Biochemist: An isoleucine stands out in the N-terminal loop of our target, a thioesterase-like family protein from Bacteriovoracales, because hydrophobic side chains of the 69-residue minibinder gather around it.

The target is: MARIKLQIPESHPVFETKVSLTVNFINYGGHMGNDAILTLCQEARIRYLKSLGFSELNYFGKSIIQADAAIVYKGEGFLGDELTVKLYLDDLNEYGMDFFYLFTNETTGKEIARAKTGIVFFDYEARKISKRPHEVE

The starting binder is: SNREGWYDIEFEIFDIFGNKILQMVVYARPDEETGDPENWEIIKLEYFGDKEEGSKRLEKLLDKVLVEN

This is the structural model for those sequences.
């Protein structure tokens, strides 16, 4: 795939997890429904943070919010498929970073999707964007 | 669509409350050298909030995704 595709960072993934395509991700026609990949991105991100002792509300004392997303749909997912999700961090800046996600079907070994979510740190009490904690790298 | 080398690409922009303010879906066959946007079709573009803000944020996102860094 050429330059229009999301490029997964060449670093090692920071986290890997497995998710199942249960009925809540499947439309009536038997294919992945709208927002399935984005929801699974959030699940993987939450699991990663939890593995470090954090949450989306407390990541080194700050909250994170999703500012944007980009998803490349490469394959189909069906009810009961098991997916491996590899998570990468990149493009750290003053207020946040990007999370990158590589979804692979475990049974077929084929890539289903790639995604990127732009993440910014947020102070809910002040209701404004916050600087990225220096511990986040 | 099932054309070889073509992909669906979805872009979404959110406000600070988590509400979607823009969605765009592109059907694309990118040129491997140039990433030429002439090889892609916008099949959906919807605004749910401030169109100018959404468009500016989408442009930044596209620069990051559609052009290799």
């Amino acid at each position: 795939m050429a330059r229009i595709k999301l490029q997964i960072p060449e670093s090692h993934p920071v986290f890997e997890t497995k998710v199942s395509l249960t009925v809540n991700f499947i439309n009536y026609g038997g294919h992945m429904g709208n927002d399935a990949i984005l929801t699974l991105c959030q699940e993987a991100r939450i699991r990663y943070l939890k593995s470090l002792g954090f949450s989306e509300l407390n990541y080194f004392g700050k909250s994170i919010i999703q500012a944007d997303a980009a998803i490349v749909y490469k394959g189909e997912g069906f009810l009961g498929d098991e997916l491996t999700v590899k998570l990468y961090l990149d493009d750290l800046n003053e207020y946040g970073m990007d999370f990158f996600y590589l979804f692979t079907n475990e049974t077929t070994g084929k890539e289903i999707a790639r995604a990127k979510t732009g993440i910014v740190f947020f102070d809910y009490e002040a209701r404004k964007i916050s600087k990225r904690p220096h511990e986040v790298e | 669509s099932n054309r070889e080398g073509w992909y669906d690409i979805e872009f979404e922009i959110f406000d600070i409350f988590g509400n979607k303010i823009l969605q765009m879906v592109v059907y694309a066959r990118p040129d491997e050298e140039t990433g030429d946007p002439e090889n892609w079709e916008i099949i959906k573009l919807e605004y749910f909030g401030d169109k100018e803000e959404g468009s500016k944020r989408l442009e930044k996102l596209l620069d990051k995704v559609l052009v290799e860094n």

How do they fit together?

Structural biologist: Every structure and binding outcome here is computed, not measured. That residue is target Ile4, met by binder Ile9, Trp40 and Leu66. The binder's first strand pairs with the target strand from Ala67 to Tyr73, and its helix reaches target Asp68, Asp98 and Lys116.

Biochemist: Call the best binder so far the parent sequence. Does the E12V/P30E mutant outperform it?

Structural biologist: Yes, it is predicted to bind better. Binder Val12 keeps the backbone hydrogen bond to target Ala69 while removing a negative charge near target Asp35. On the binder's second strand, Pro30 has no stable contact, whereas Glu30 forms a salt bridge with target Lys74. Either electrostatic change could help, and both carry forward.

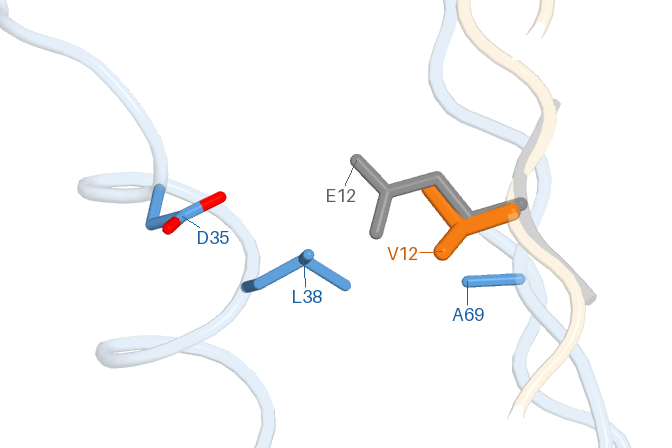
E12V is shown with the old side chain in gray, the new in orange, and target Asp35, Leu38 and Ala69 in blue. These views use one predicted model apiece and draw its polar contacts as dashes; the text counts only contacts that most of the models share.

Biochemist: Does F11D/L66R sacrifice binding strength?

Structural biologist: Yes, predicted strength falls sharply, so the parent sequence stays. There, binder Phe11 lies against target Ile4 and Ala70, and binder Leu66 against target Ala2 and Ile4. The mutant cannot be placed reliably. Charges probably suit this hydrophobic patch poorly, though I can't apportion the blame.

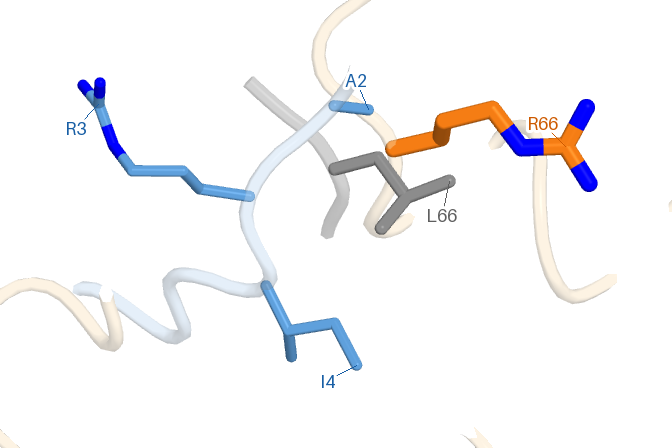
L66R is overlaid on the earlier pose, beside target Ala2, Arg3 and Ile4.

Biochemist: Does I9V/N69F reduce affinity for the target?

Structural biologist: No, predicted affinity seems steady. The binder's smaller Val9 still reaches target Ile4 and Val72. Its terminal Phe69 rests against target Met1 and Arg3, which the asparagine only grazes, but brings no net benefit. Neither mutation is kept.

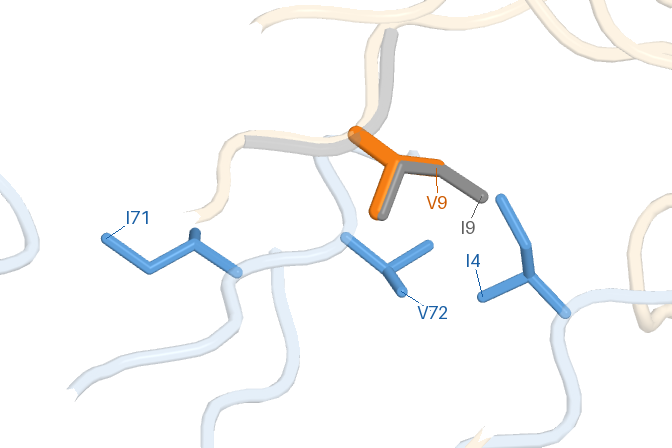
I9V appears with target Ile4, Ile71 and Val72.

Biochemist: Could I9M/I13V cost the binder some grip?

Structural biologist: No, the modelled grip stays as before. Binder Met9 holds target Val72 but leaves Ile4, while binder position 13 only skims target Ala67 and Asp68 with either side chain. These hydrophobic swaps seem tolerated but aren't retained.

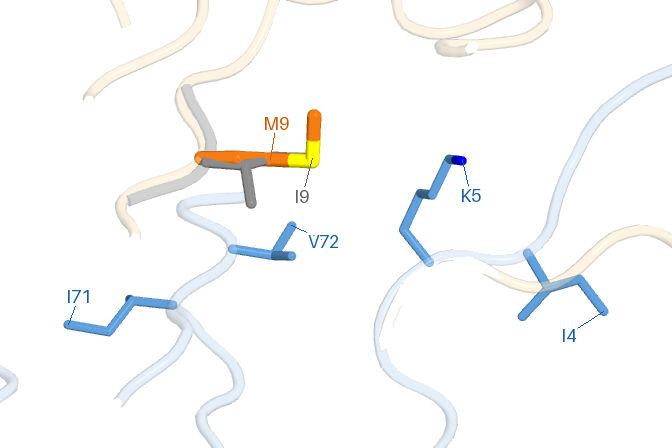
I9M is drawn with target Ile4, Lys5, Ile71 and Val72.

Biochemist: Does I16F/E59R outperform the parent sequence?

Structural biologist: No, they are predicted to perform alike, so nothing carries over. In a binder loop, Phe16 keeps the isoleucine's contacts with target Ile65 and Phe122 and adds Ile129. Binder helix position 59 has no lasting target contact with either charge.

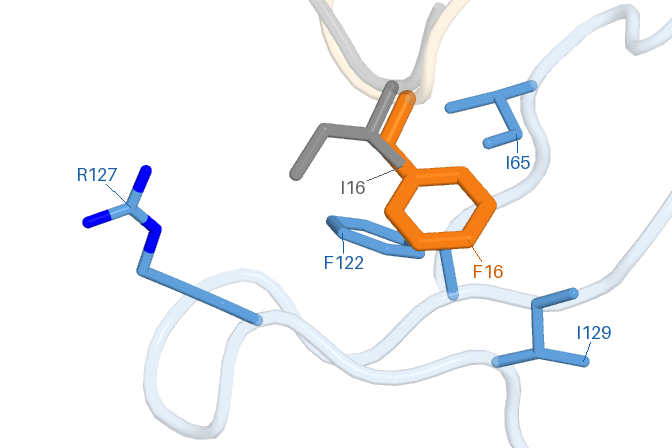
I16F sits among target Ile65, Phe122, Arg127 and Ile129.

Biochemist: Is strength sacrificed with F14W/E68V?

Structural biologist: No, computed strength is preserved. Like the phenylalanine, binder Trp14 covers target Leu38 and Gln66 through Asp68, and it also reaches Ala69. In the binder's tail, Val68 only brushes target Ala2, where the glutamate rests. The parent sequence stands.

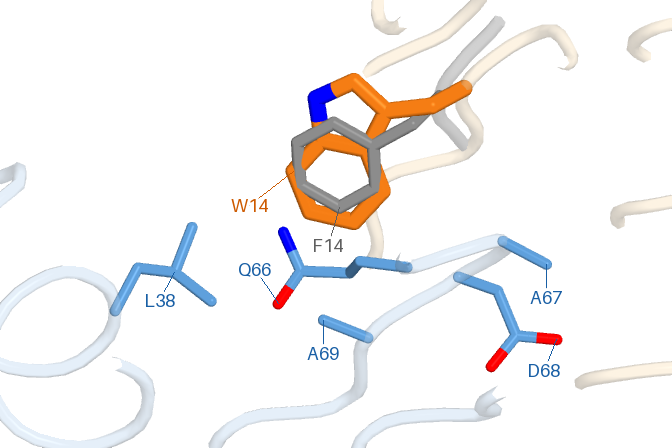
F14W is shown with target Leu38 and Gln66 through Ala69.

Biochemist: Does F14T/P37Y lower affinity?

Structural biologist: No, predicted affinity seems to rise greatly, and both mutations join the parent sequence. Binder Thr14 gives up aromatic packing but keeps the strand pairing, and its hydroxyl hydrogen-bonds to the backbone of target Gln66 and Ala67. On the binder's third strand, Pro37 hardly reaches the target, whereas Tyr37 makes a backbone hydrogen bond with target Ile4, lies against Val72 and hydrogen-bonds to Lys74. Unlike proline, tyrosine offers a backbone NH and a long, polar-tipped side chain. Binder Asp36 also gains a salt bridge with target Arg3. Either mutation, or both, could explain the gain.

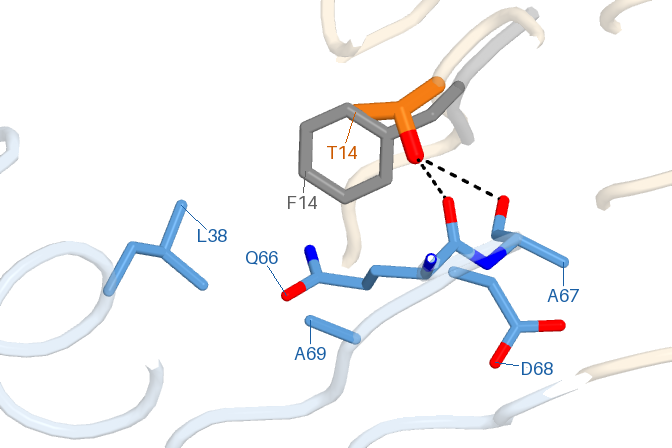
F14T appears beside target Leu38 and Gln66 through Ala69.

Biochemist: Could F17W/E38L loosen the grip?

Structural biologist: No, the predicted grip is unchanged. Binder Trp17 settles against target Tyr124, and binder Leu38 against target Arg3, where the old residues make only glancing contacts. The extra packing brings no evident advantage, and neither is kept.

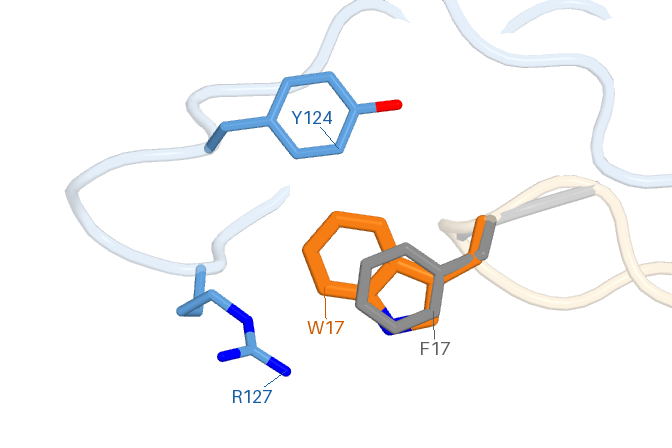
F17W is drawn with target Tyr124 and Arg127.

Biochemist: Does D8L/N69D bind better than the parent sequence?

Structural biologist: No, the predictions are alike, and the parent sequence remains. Binder position 8 bonds to target Tyr73 through its backbone, which leucine preserves. Binder Asp69 trades the asparagine's hydrogen bonds to target Met1 and Arg3 for a salt bridge with that arginine.

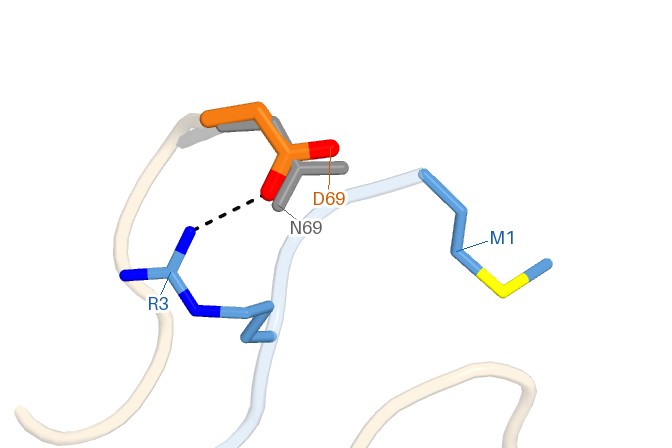
N69D is shown beside target Met1 and Arg3.

Biochemist: Does I13L/I16E give up binding strength?

Structural biologist: No, strength is expected to hold. Binder Leu13 makes fuller contact with target Asp68. Binder Glu16 still lies against target Ile65 and Phe122, presumably through its methylenes, and adds a salt bridge with Arg127. Meanwhile, binder Thr14 loses a hydrogen bond to target Ala67. Neither mutation carries forward.

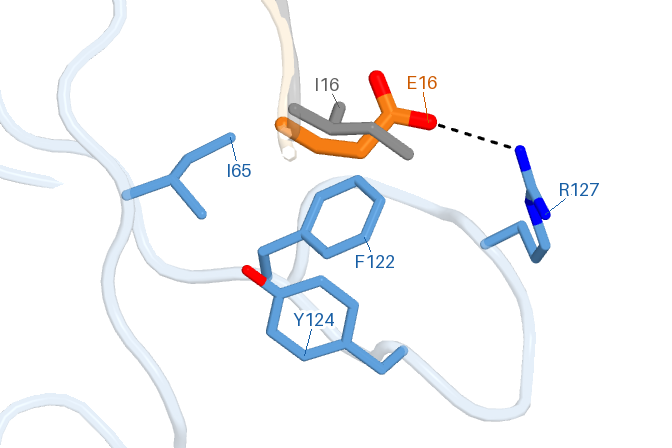
I16E appears with target Ile65, Phe122, Tyr124 and Arg127.

Biochemist: Does I16A/L61P reduce affinity?

Structural biologist: Yes, predicted affinity seems to drop steeply, so both are discarded. Binder Ala16 keeps target Phe122 but loses Ile65 and the hydrogen bond to Tyr124. Binder Pro61 touches target Asp68 as the leucine does, but proline may disrupt the helix it occupies. Lost packing and helix strain are both plausible causes.

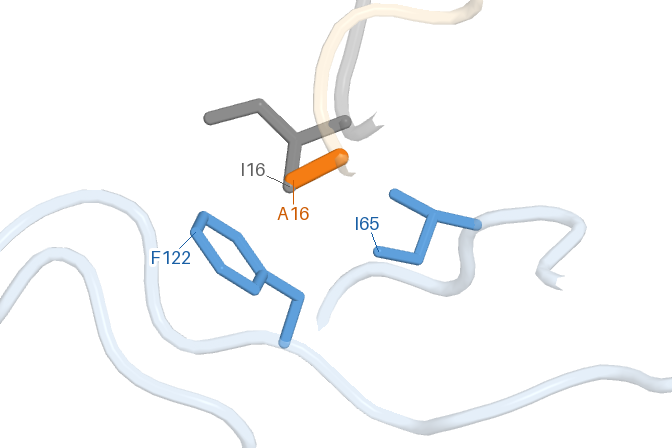
I16A is drawn beside target Ile65 and Phe122.

Biochemist: Could D8L/V65L cost some grip?

Structural biologist: No, the computed grip holds, and the parent sequence stays. Binder Leu8 again preserves the backbone bond to target Tyr73. In the binder's helix, Leu65 does what the valine does, pairing with the backbone of target Lys5 and touching Leu6.

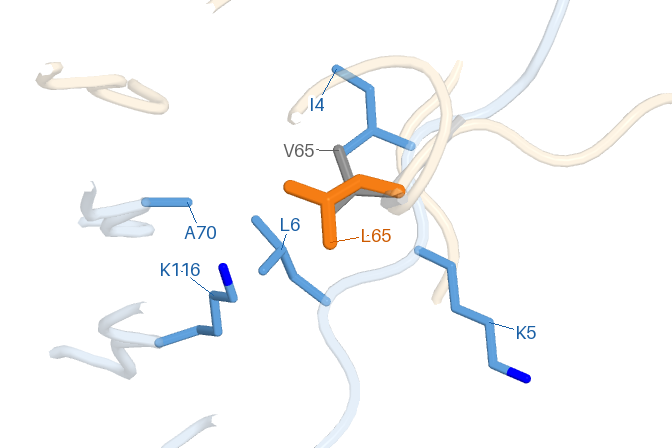
V65L sits among target Ile4, Lys5, Leu6, Ala70 and Lys116.

Biochemist: Does the Y7R/I16L mutant outperform the parent sequence?

Structural biologist: No, they are modelled as comparable, and neither mutation stays. Binder Arg7 remains against target Lys74, now bringing like charges together, and adds target Val72. Binder Leu16 retains target Phe122 but loses Ile65 and Tyr124. Alanine loses those too, so these losses alone probably don't explain the I16A/L61P result.

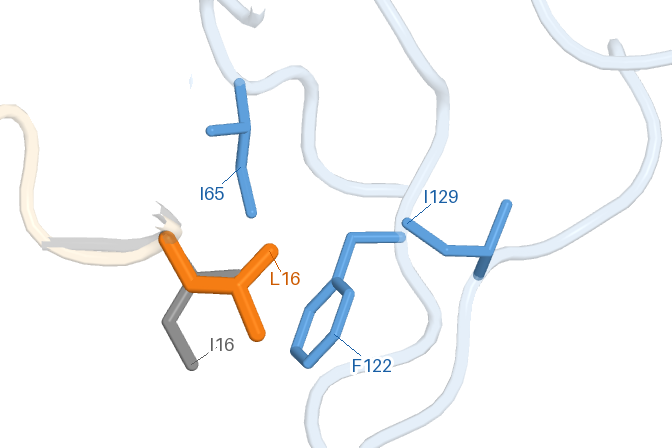
I16L is shown with target Ile65, Phe122 and Ile129.

Biochemist: Does I9Y/W40L sacrifice strength?

Structural biologist: Yes, a great deal of predicted strength is lost, and the mutant is dropped. Binder Tyr9 keeps target Ile4 and Val72, adding Leu6 and a hydrogen bond to the Lys5 backbone. Binder Leu40 touches target Ala2 and Ile4, but lacks the tryptophan's contact with target Met1 and hydrogen bond to the Ala2 backbone. Losing the indole may matter, or tyrosine may crowd a spot that accepts valine and methionine.

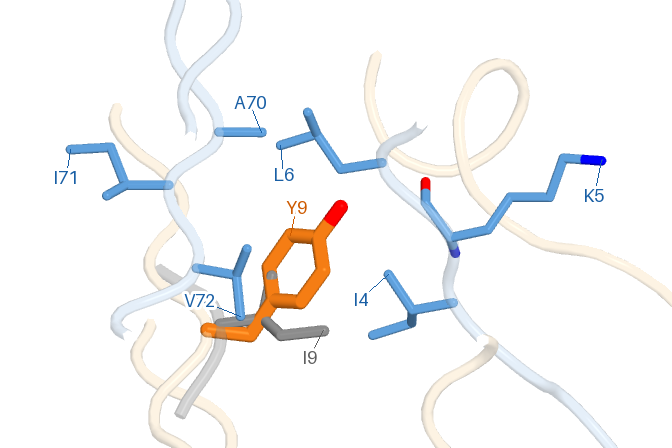
I9Y appears with target Ile4, Lys5, Leu6 and Val72.

Biochemist: Does T34I/L66P weaken affinity?

Structural biologist: Yes, modelled affinity seems to decrease, so the parent sequence remains. Binder Ile34 gains a backbone hydrogen bond to target Gln7, which the threonine scarcely meets, but binder Pro66 loses the leucine's hold on target Ala2 and Ile4. I suspect that loss, as F11D/L66R also removes this leucine, although neither mutant isolates it.

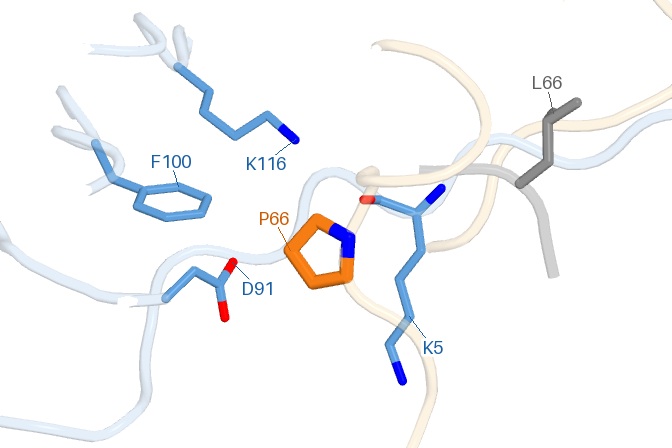
L66P is shown with the old binder overlaid on the new pose, alongside target Lys5, Asp91, Phe100 and Lys116.

Biochemist: Could K20R/D36L cost the binder its present grip?

Structural biologist: No, the expected grip is much the same. Binder Arg20 preserves the lysine's salt bridge with target Asp35. Binder Leu36 still lies against target Arg3 and Lys5, without the aspartate's salt bridge to Arg3 or hydrogen bond to Gln7. New packing elsewhere may compensate. Neither is adopted.

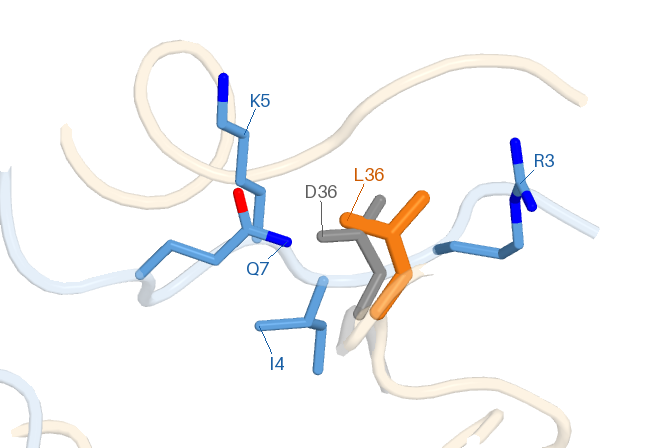
D36L is drawn with target Arg3, Ile4, Lys5 and Gln7.

Biochemist: Does T34R/E68T outdo the parent sequence?

Structural biologist: No, predicted binding is similar, so the parent sequence stands. Binder Arg34 gains a backbone hydrogen bond to target Lys5 but sits against the like-charged target Arg3. Binder Thr68 loses the glutamate's backbone bond to that arginine, while binder Asp31 and Glu38 gain salt bridges to it, perhaps evening things out.

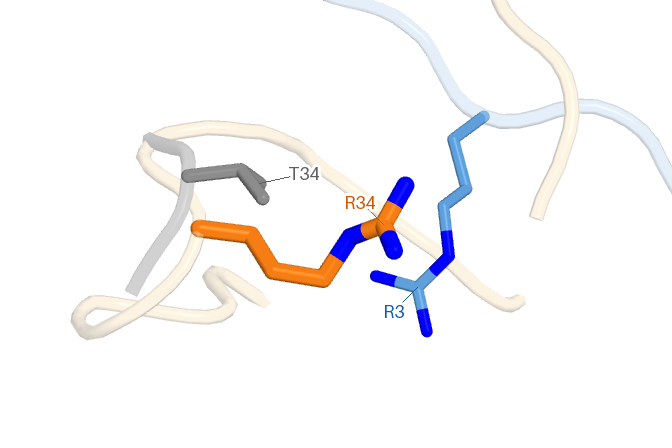
T34R appears beside target Arg3.

Biochemist: Which design comes out best overall?

Structural biologist: The one carrying E12V/F14T/P30E/P37Y, with a confidently modelled interface and far better predicted binding than the start: SNREGWYDIEFVITDIFGNKILQMVVYAREDEETGDYENWEIIKLEYFGDKEEGSKRLEKLLDKVLVEN

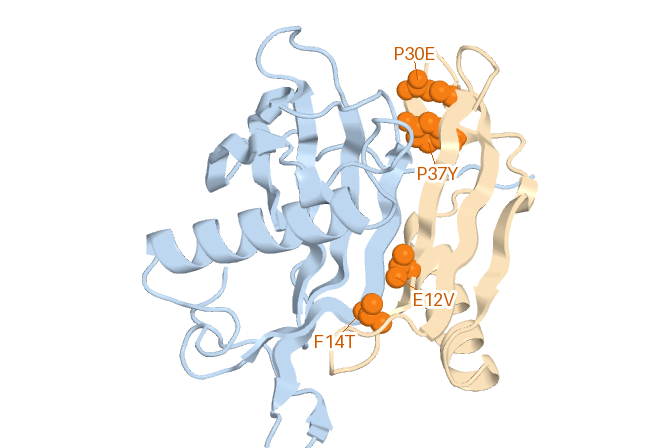
The final complex shows the target in pale blue and the binder in pale orange, with side chains changed from the start as orange spheres.

Biochemist: So what does this target want from a binder?

Structural biologist: The predictions favor a binder strand whose positions 8, 10, 12 and 14 pair with the target backbone from Tyr73 to Ala67. They favor uncharged binder Val12 near target Asp35 together with acidic binder Glu30 facing target Lys74. They also favor a small hydroxyl side chain at binder position 14 together with Tyr37, which links target Ile4 to Val72 and Lys74. Each benefit belongs to a pair of mutations.

Around target Ile4, they favor hydrophobic binder residues: an aliphatic side chain at position 9, plus Phe11, Trp40 and Leu66. Binder position 16 accepts varied medium or large side chains, and the last two residues are permissive, but extra contacts there bring no clear predicted gain. Judging from paired mutations, the things to avoid are charges at binder positions 11 and 66, tyrosine at 9 combined with a smaller residue at 40, and proline at 61 or 66.